Swapping side chains in a nanobody against RlpA

The target is the endolytic peptidoglycan transglycosylase RlpA: MPLRHAARAALACLALAGSVPCAQAEVASWYGSGHRTANGERFAPDGLTAAHRSLPFGTRVRVTYGRRSVVVRINDRGPFIAGRAIDLSRGAARAIGLSGVGRVHLAILG

The starting nanobody, numbered sequentially along its chain: QVQLVESGGGLAQAGGSLRLSCAASGRTSSLILMAWFRQPPGKEREFVAAGFLSSGDTYYADSVKGRFTISRDNAKNTVYLQMNSLKPEDTAVYYCAASEYSSGTSEGGFAYWGQGTQVTVSS

Structure prediction before any mutation:
């Protein structure tokens, strides 16, 4: 079985340099406990929020996992593990059925 | 129920070294992850390094990779941050943080924080 999806993740980056992002979906996880998010809010695990390393606080992002989507507001920083792009609140993860670590598509809404 | 106390901060010259310590006390058996954050003057608090206590896996911000090392004393609930090749940009209040959870490593997932220790790096 050819590894077209995995073997050429770099292909999407190589073949279309400067014009098309990598074909590889972004990796998400989630968190359900904490204290205060990076923007100063009390963490609300059942809300629709997320952590991202660089997106401005308040940015709305549509997160798609399989056939389900949820819109989150960025209010936190992280995740701090290489290869992970976004950590969802528990409520956001539940809304799209993300039970652990998974591949998602992110669409920035502003 | 968990208290974190940082020590080892101070003044250093550019190119020098400092070693920070974070001692955890209280109900520490549930801790899974310990981390260092820093807040440079006038900036948001930012991630520096983290270590999973069981697996020993470590993670670093790009700005400190190769210069800083997080480590742990297996006999104690203490983590260290060895800071080498210090730059003026490393000037910040450094905070120790700890989490009982491993589902994410975002700043908001850390329930326990120390009071901070000042690191100042002069040129």
């Amino acid at each position: 079985m050819p590894l077209r999806h995995a073997a050429r993740a770099a292909l999407a980056c190589l073949a279309l340099a400067g014009s098309v992002p990598c074909a590889q979906a972004e990796v998400a996880s989630w968190y359900g406990s904490g204290h205060r998010t990076a923007n100063g809010e009390r963490f609300a695990p059942d809300g629709l929020t997320a952590a991202h390393r660089s997106l401005p606080f308040g940015t709305r992002v549509r997160v798609t996992y399989g056939r389900r989507s949820v819109v989150v507001r960025i209010n936190d920083r992280g995740p701090f593990i290489a290869g992970r792009a976004i950590d969802l609140s528990r409520g956001a993860a539940r809304a799209i059925g993300l039970s652990g670590v998974g591949r998602v598509h992110l669409a920035i809404l502003g | 129920q968990v208290q974190l106390v940082e020590s080892g901060g101070g003044l250093a010259q550019a190119g020098g070294s400092l070693r920070l310590s974070c001692a955890a006390s209280g109900r520490t058996s549930s801790l899974i992850l310990m981390a260092w954050f820093r807040q440079p003057p006038g900036k948001e608090r930012e991630f520096v390094a983290a270590g999973f206590l069981s697996s020993g896996d470590t993670y670093y911000a790009d700005s400190v990779k190769g210069r800083f090392t997080i480590s742990r004393d297996n006999a104690k609930n203490t983590v260290y941050l060895q800071m080498n090749s210090l730059k003026p940009e490393d000037t910040a209040v450094y905070y120790c943080a700890a989490s009982e959870y491993s589902s994410g490593t975002s700043e908001g997932g850390f329930a326990y924080w120390g009071q901070g220790t000042q690191v100042t790096v002069s040129s």

All structures and outcomes here are computed predictions, with no experimental check.

Problem: Is I32->Y in the binder's CDR1 predicted to be a gain-of-affinity swap?

Solution: Yes, predicted affinity improves. Neither isoleucine nor tyrosine makes a lasting contact with RlpA here, and the binder's framework E44 loses its salt bridge to target R77, so the contacts don't explain the gain. This variant becomes the current lead.

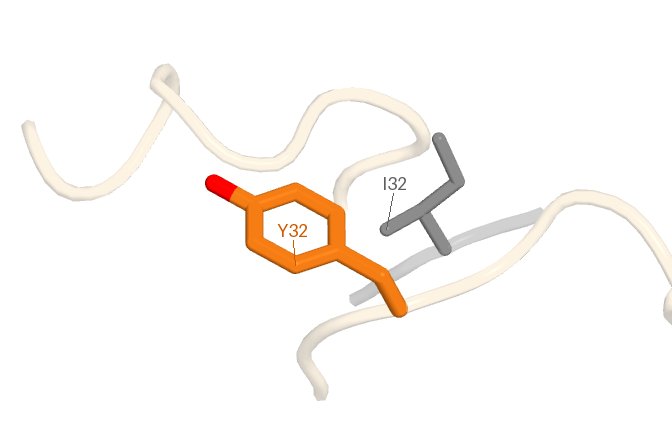
I32->Y, with the old side chain gray and the new one orange; target residues, blue in close-ups, are too distant to appear here. Here and below, any dashes link polar atoms that lie close in one sampled model; the text counts only contacts that most of the models share.

Problem: Is modelled binding impaired by T105->N in CDR3?

Solution: Yes, it is predicted to be badly impaired. The binder's T105 rests against target F80, and their backbones share a hydrogen bond. With asparagine, the nanobody has no reliable placement on RlpA. A more polar amide may be a poor neighbour for that aromatic ring.

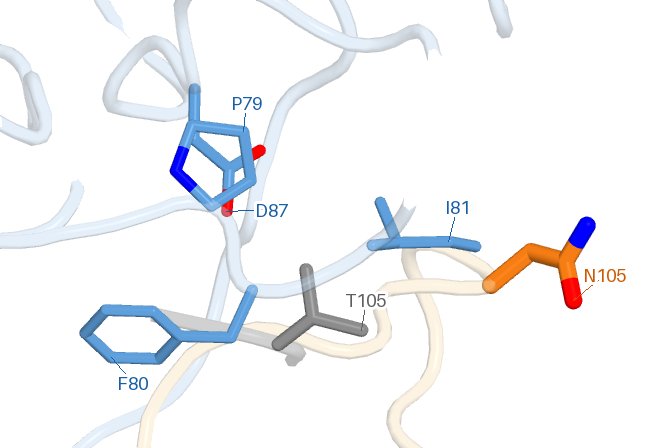
T105->N, overlaid on the current lead's pose, with target P79, F80, I81 and D87.

Problem: Would the binder be expected to bind better or worse after S106->E in CDR3?

Solution: Far worse, by prediction. The binder's serine nestles against target Y31 and D87 and hydrogen bonds to D87. The variant's binding position is uncertain, but glutamate would plausibly crowd this spot and bring a negative charge up to the aspartate.

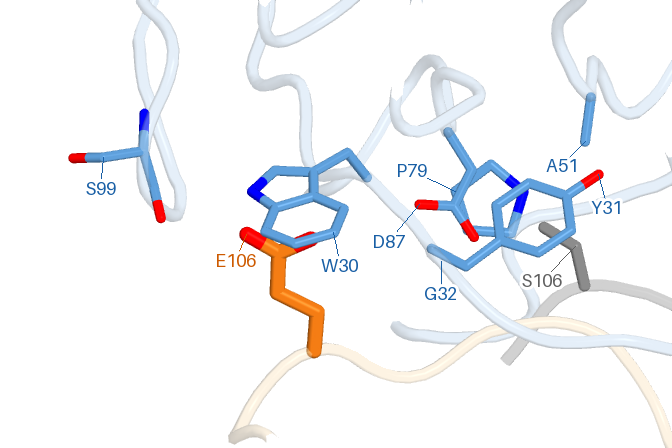
S106->E, superimposed on the current lead's pose, among target residues including Y31, A51 and D87.

Problem: Might the CDR2 variant F52->L be expected to bind the target more poorly?

Solution: Yes, much poorer binding is expected. The binder's F52 leans on target I81, whereas leucine keeps no consistent contact with RlpA. Both are hydrophobic, which suggests that the ring's reach and shape matter too.

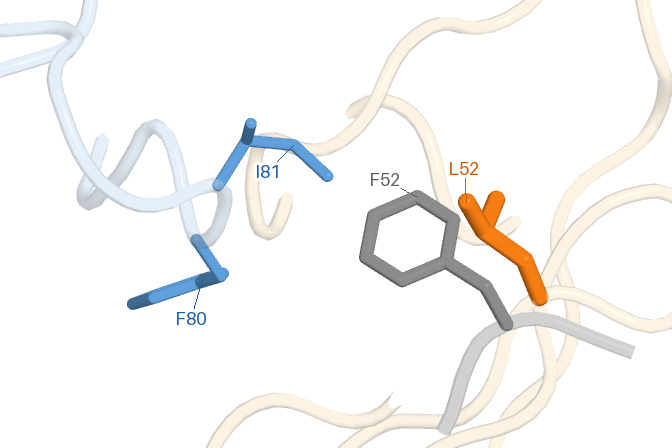
F52->L beside target F80 and I81.

Problem: Does T105->V weaken or strengthen predicted binding?

Solution: It weakens predicted binding sharply. Valine has nearly the shape of threonine, with a methyl replacing the hydroxyl, yet the arrangement that holds binder T105 against target F80 gives way to an uncertain one. Since asparagine also fares badly, threonine's particular combination of shape and polarity may be what counts.

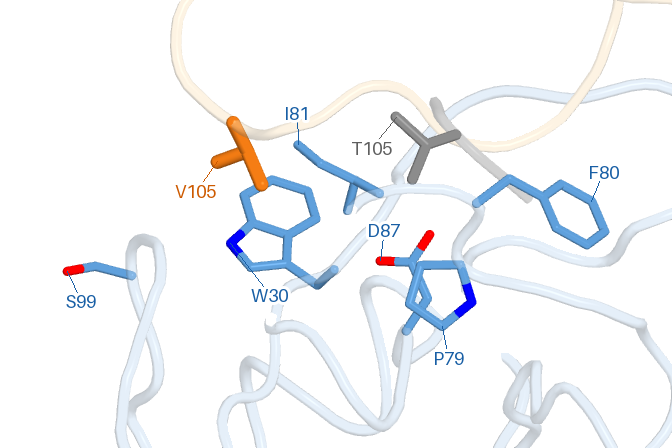
T105->V, placed on the current lead's pose, near target residues including P79, F80, I81 and D87.

Problem: Does F110->L in CDR3 strengthen the computed binding to RlpA?

Solution: Yes, computed binding gets stronger. The binder's F110 only grazes target H35, and leucine has no persistent target contact, so the interface offers no clear reason. The current lead now carries I32->Y/F110->L.

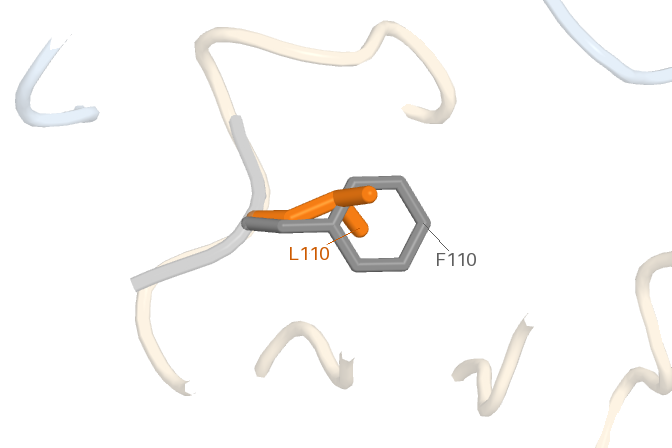
F110->L, with no target residue near enough to show.

Problem: Is T105->Y a gain-of-affinity swap in the prediction?

Solution: No, it greatly reduces predicted affinity. Tyrosine keeps the backbone hydrogen bond to target F80 and adds packing against I81 and R84. Meanwhile, the binder's Y59 loses its hydrogen bond to target R53 and its packing against R53 and F80. Accommodating this ring may cost more elsewhere than it earns locally.

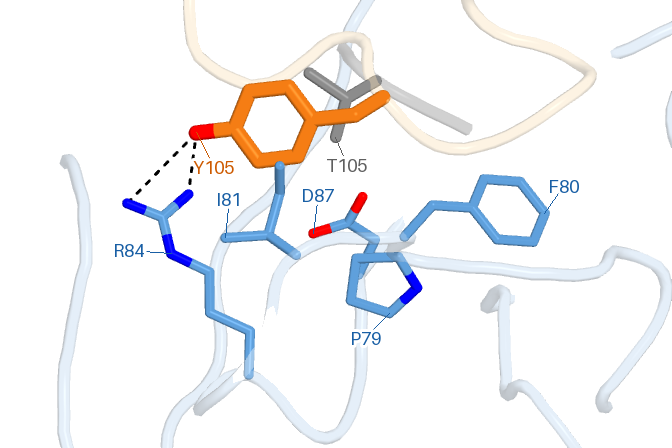
T105->Y with target P79, F80, I81, R84 and D87.

Problem: Is predicted binding impaired by G109->D in CDR3?

Solution: Yes, the predicted impairment is severe. The binder's G109 brushes target Y31, S33, G34 and D76, and the aspartate variant cannot be placed with confidence. There is probably little room for a side chain, especially an acidic one near D76.

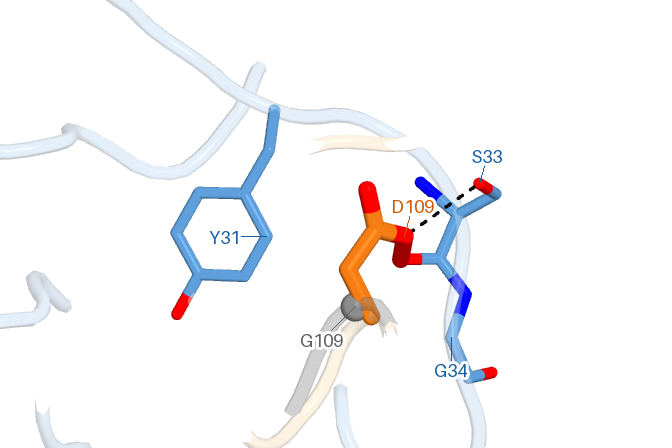
G109->D with target Y31, S33 and G34.

Problem: Would the modelled binder bind better or worse after T105->W?

Solution: Worse, according to the prediction. Tryptophan retains the backbone bond to target F80, lies against P79, I81 and R84, and hydrogen bonds through its backbone to D87. The binder's E107 also gains contact with target F80. These additions don't explain the decline, though it is milder than with the other swaps here.

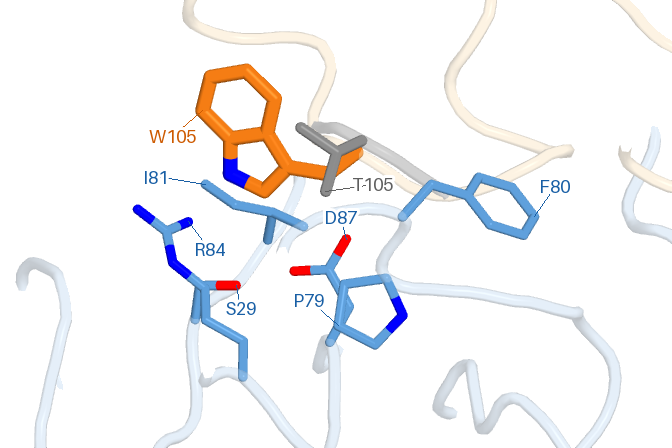
T105->W among target residues including P79, F80, I81, R84 and D87.

Problem: Might the CDR3 variant G104->S be expected to bind more poorly?

Solution: Yes, poorer binding is expected. Glycine only skims target Y31 and D87, while serine presses on Y31 and hydrogen bonds to D87. Binder E44 also gains contact with target F57, and binder T105 gains packing and a hydrogen bond with target F80. The contacts leave the loss unexplained; perhaps the loop prefers a backbone shape that comes easily to glycine.

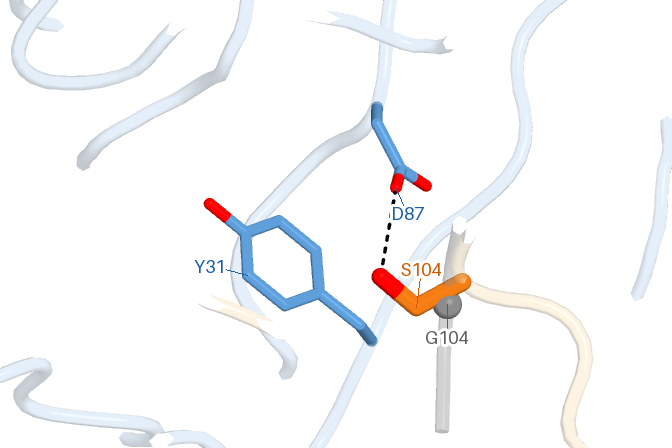
G104->S next to target Y31 and D87.

Problem: Does Y59->R in CDR2 weaken or strengthen modelled binding?

Solution: It weakens modelled binding a great deal. The binder's Y59 hydrogen bonds to target R53 and lies against R53, F80, I81 and A82. Arginine still meets R53 and F80, but gives up the rest and sets a positive charge beside R53. Repulsion and lost packing probably both contribute.

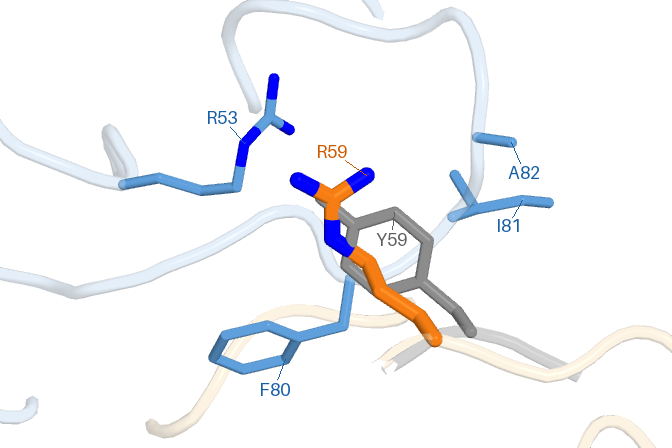
Y59->R with target R53, F80, I81 and A82.

Problem: Does G104->L strengthen the nanobody's predicted hold on RlpA?

Solution: No, predicted binding gets much weaker. Where glycine fits lightly beside target Y31 and D87, leucine leaves the complex without a dependable arrangement. Together with the serine result, this suggests that the penalty grows with side-chain size.

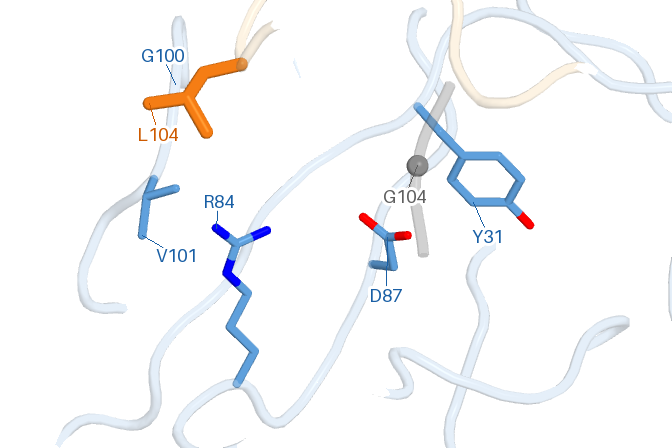
G104->L, overlaid on the current lead's pose, with target Y31, R84, D87, G100 and V101.

Problem: Is E107->D in CDR3 expected to be a gain-of-affinity swap?

Solution: No, expected affinity falls steeply. The binder's E107 lies along target A38 and R77 and forms a backbone-to-backbone hydrogen bond with R77, despite sitting near the like-charged D76. Aspartate yields no convincing binding position. It keeps the charge but is one methylene shorter, so length probably matters for packing and for where the charge ends up.

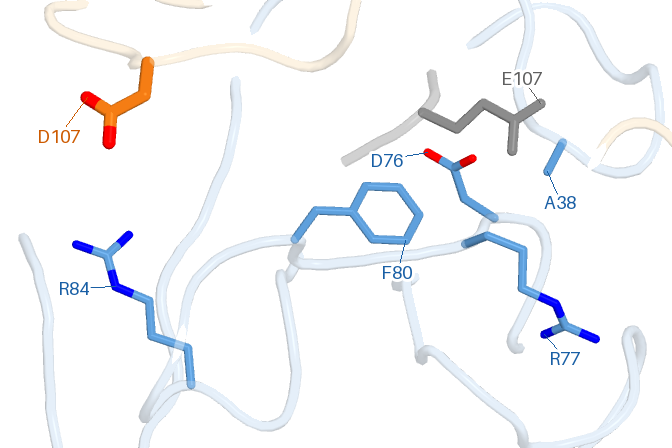
E107->D, superimposed on the current lead's pose, with target A38, D76, R77, F80 and R84.

Problem: Is computed binding impaired by F52->K?

Solution: Yes, computed binding is heavily impaired. Lysine hardly reaches target I81, the phenylalanine's packing partner, and binder Y59 loses its hold on target R53 and F80. The salt bridge from binder E44 to target R77 returns, but apparently cannot compensate.

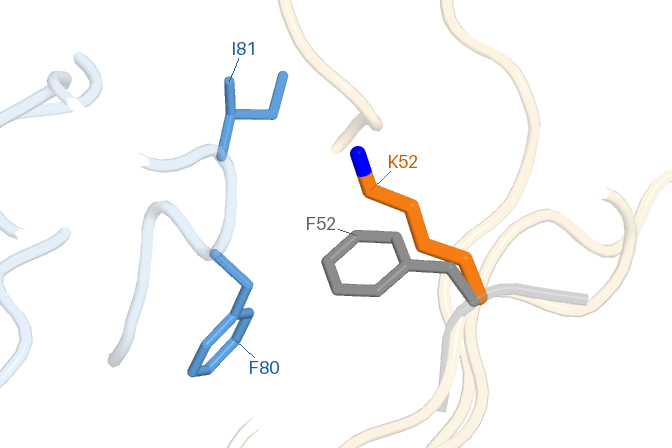
F52->K, with the old binder laid onto the new pose, near target F80 and I81.

Problem: Would the binder be predicted to bind better or worse after S106->R?

Solution: The prediction is far worse. The swap removes the small hydroxyl side chain that fits against target Y31 and bonds to D87, and no trustworthy placement emerges. Arginine could in principle pair with D87, but long residues of either charge fare badly here, pointing to a lack of space.

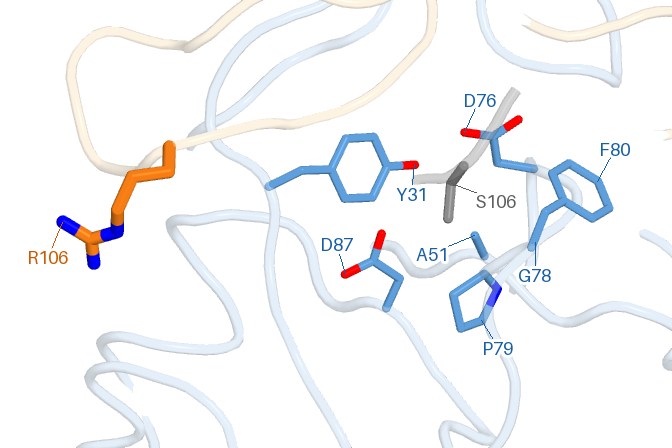
S106->R, placed on the current lead's pose, among target residues including Y31, D76, P79 and D87.

Problem: Might the F52->R variant be expected to bind RlpA more poorly?

Solution: Yes, far poorer binding is expected. Packing against target I81 dwindles to a glancing touch. Binder T105 picks up contact with I81, but binder Y59 loses its hydrogen bond and packing with target R53. As with leucine and lysine, the likely problem is the missing aromatic ring.

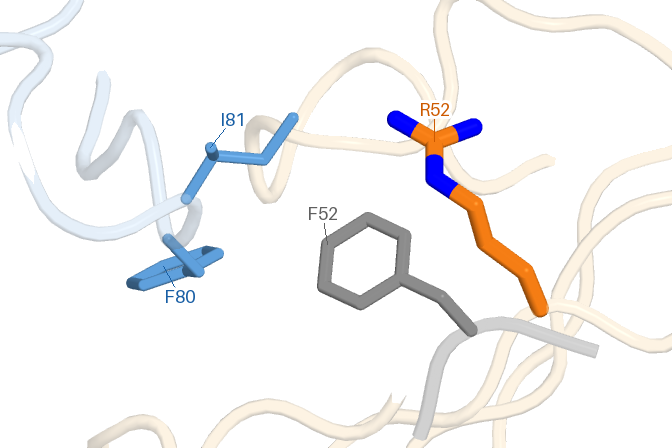
F52->R beside target F80 and I81.

The best design overall carries I32->Y/F110->L. It is predicted to bind better than the starting nanobody, and its interface is modelled with confidence.

Its sequence is: QVQLVESGGGLAQAGGSLRLSCAASGRTSSLYLMAWFRQPPGKEREFVAAGFLSSGDTYYADSVKGRFTISRDNAKNTVYLQMNSLKPEDTAVYYCAASEYSSGTSEGGLAYWGQGTQVTVSS

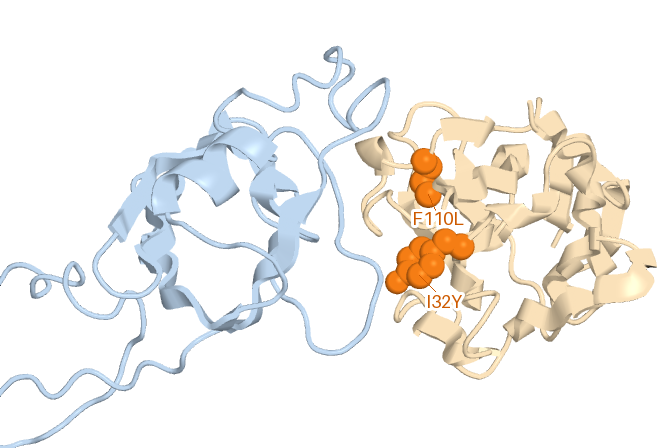
The final complex, with RlpA pale blue, the nanobody pale orange and the side chains of I32->Y/F110->L as orange spheres.

The predictions favor a binder that covers RlpA's hydrophobic F80 and I81 with aromatic side chains. In CDR2, that means phenylalanine at 52 against target I81, and tyrosine at 59, which touches the same loop while hydrogen bonding to target R53. The binder's framework F37 and F47 also meet target F80, though no swap tests them.

In the binder's CDR3, they favor a close fit supported by backbone hydrogen bonds: threonine at 105 pairing with target F80, a small serine at 106 bonding to target D87, and the full length of glutamate at 107 along target A38 and R77. Glycine is preferred at 104 and 109, and the untested G108 bonds through its backbone to target H35 and D76.

The predictions argue against adding bulk to that stretch, putting positive charge at binder positions 52 or 59, or assuming that a similar residue or an extra contact will help. Both predicted gains come at binder positions 32 and 110, which have little or no contact with RlpA, so the favored approach is to preserve the central contacts and explore around them.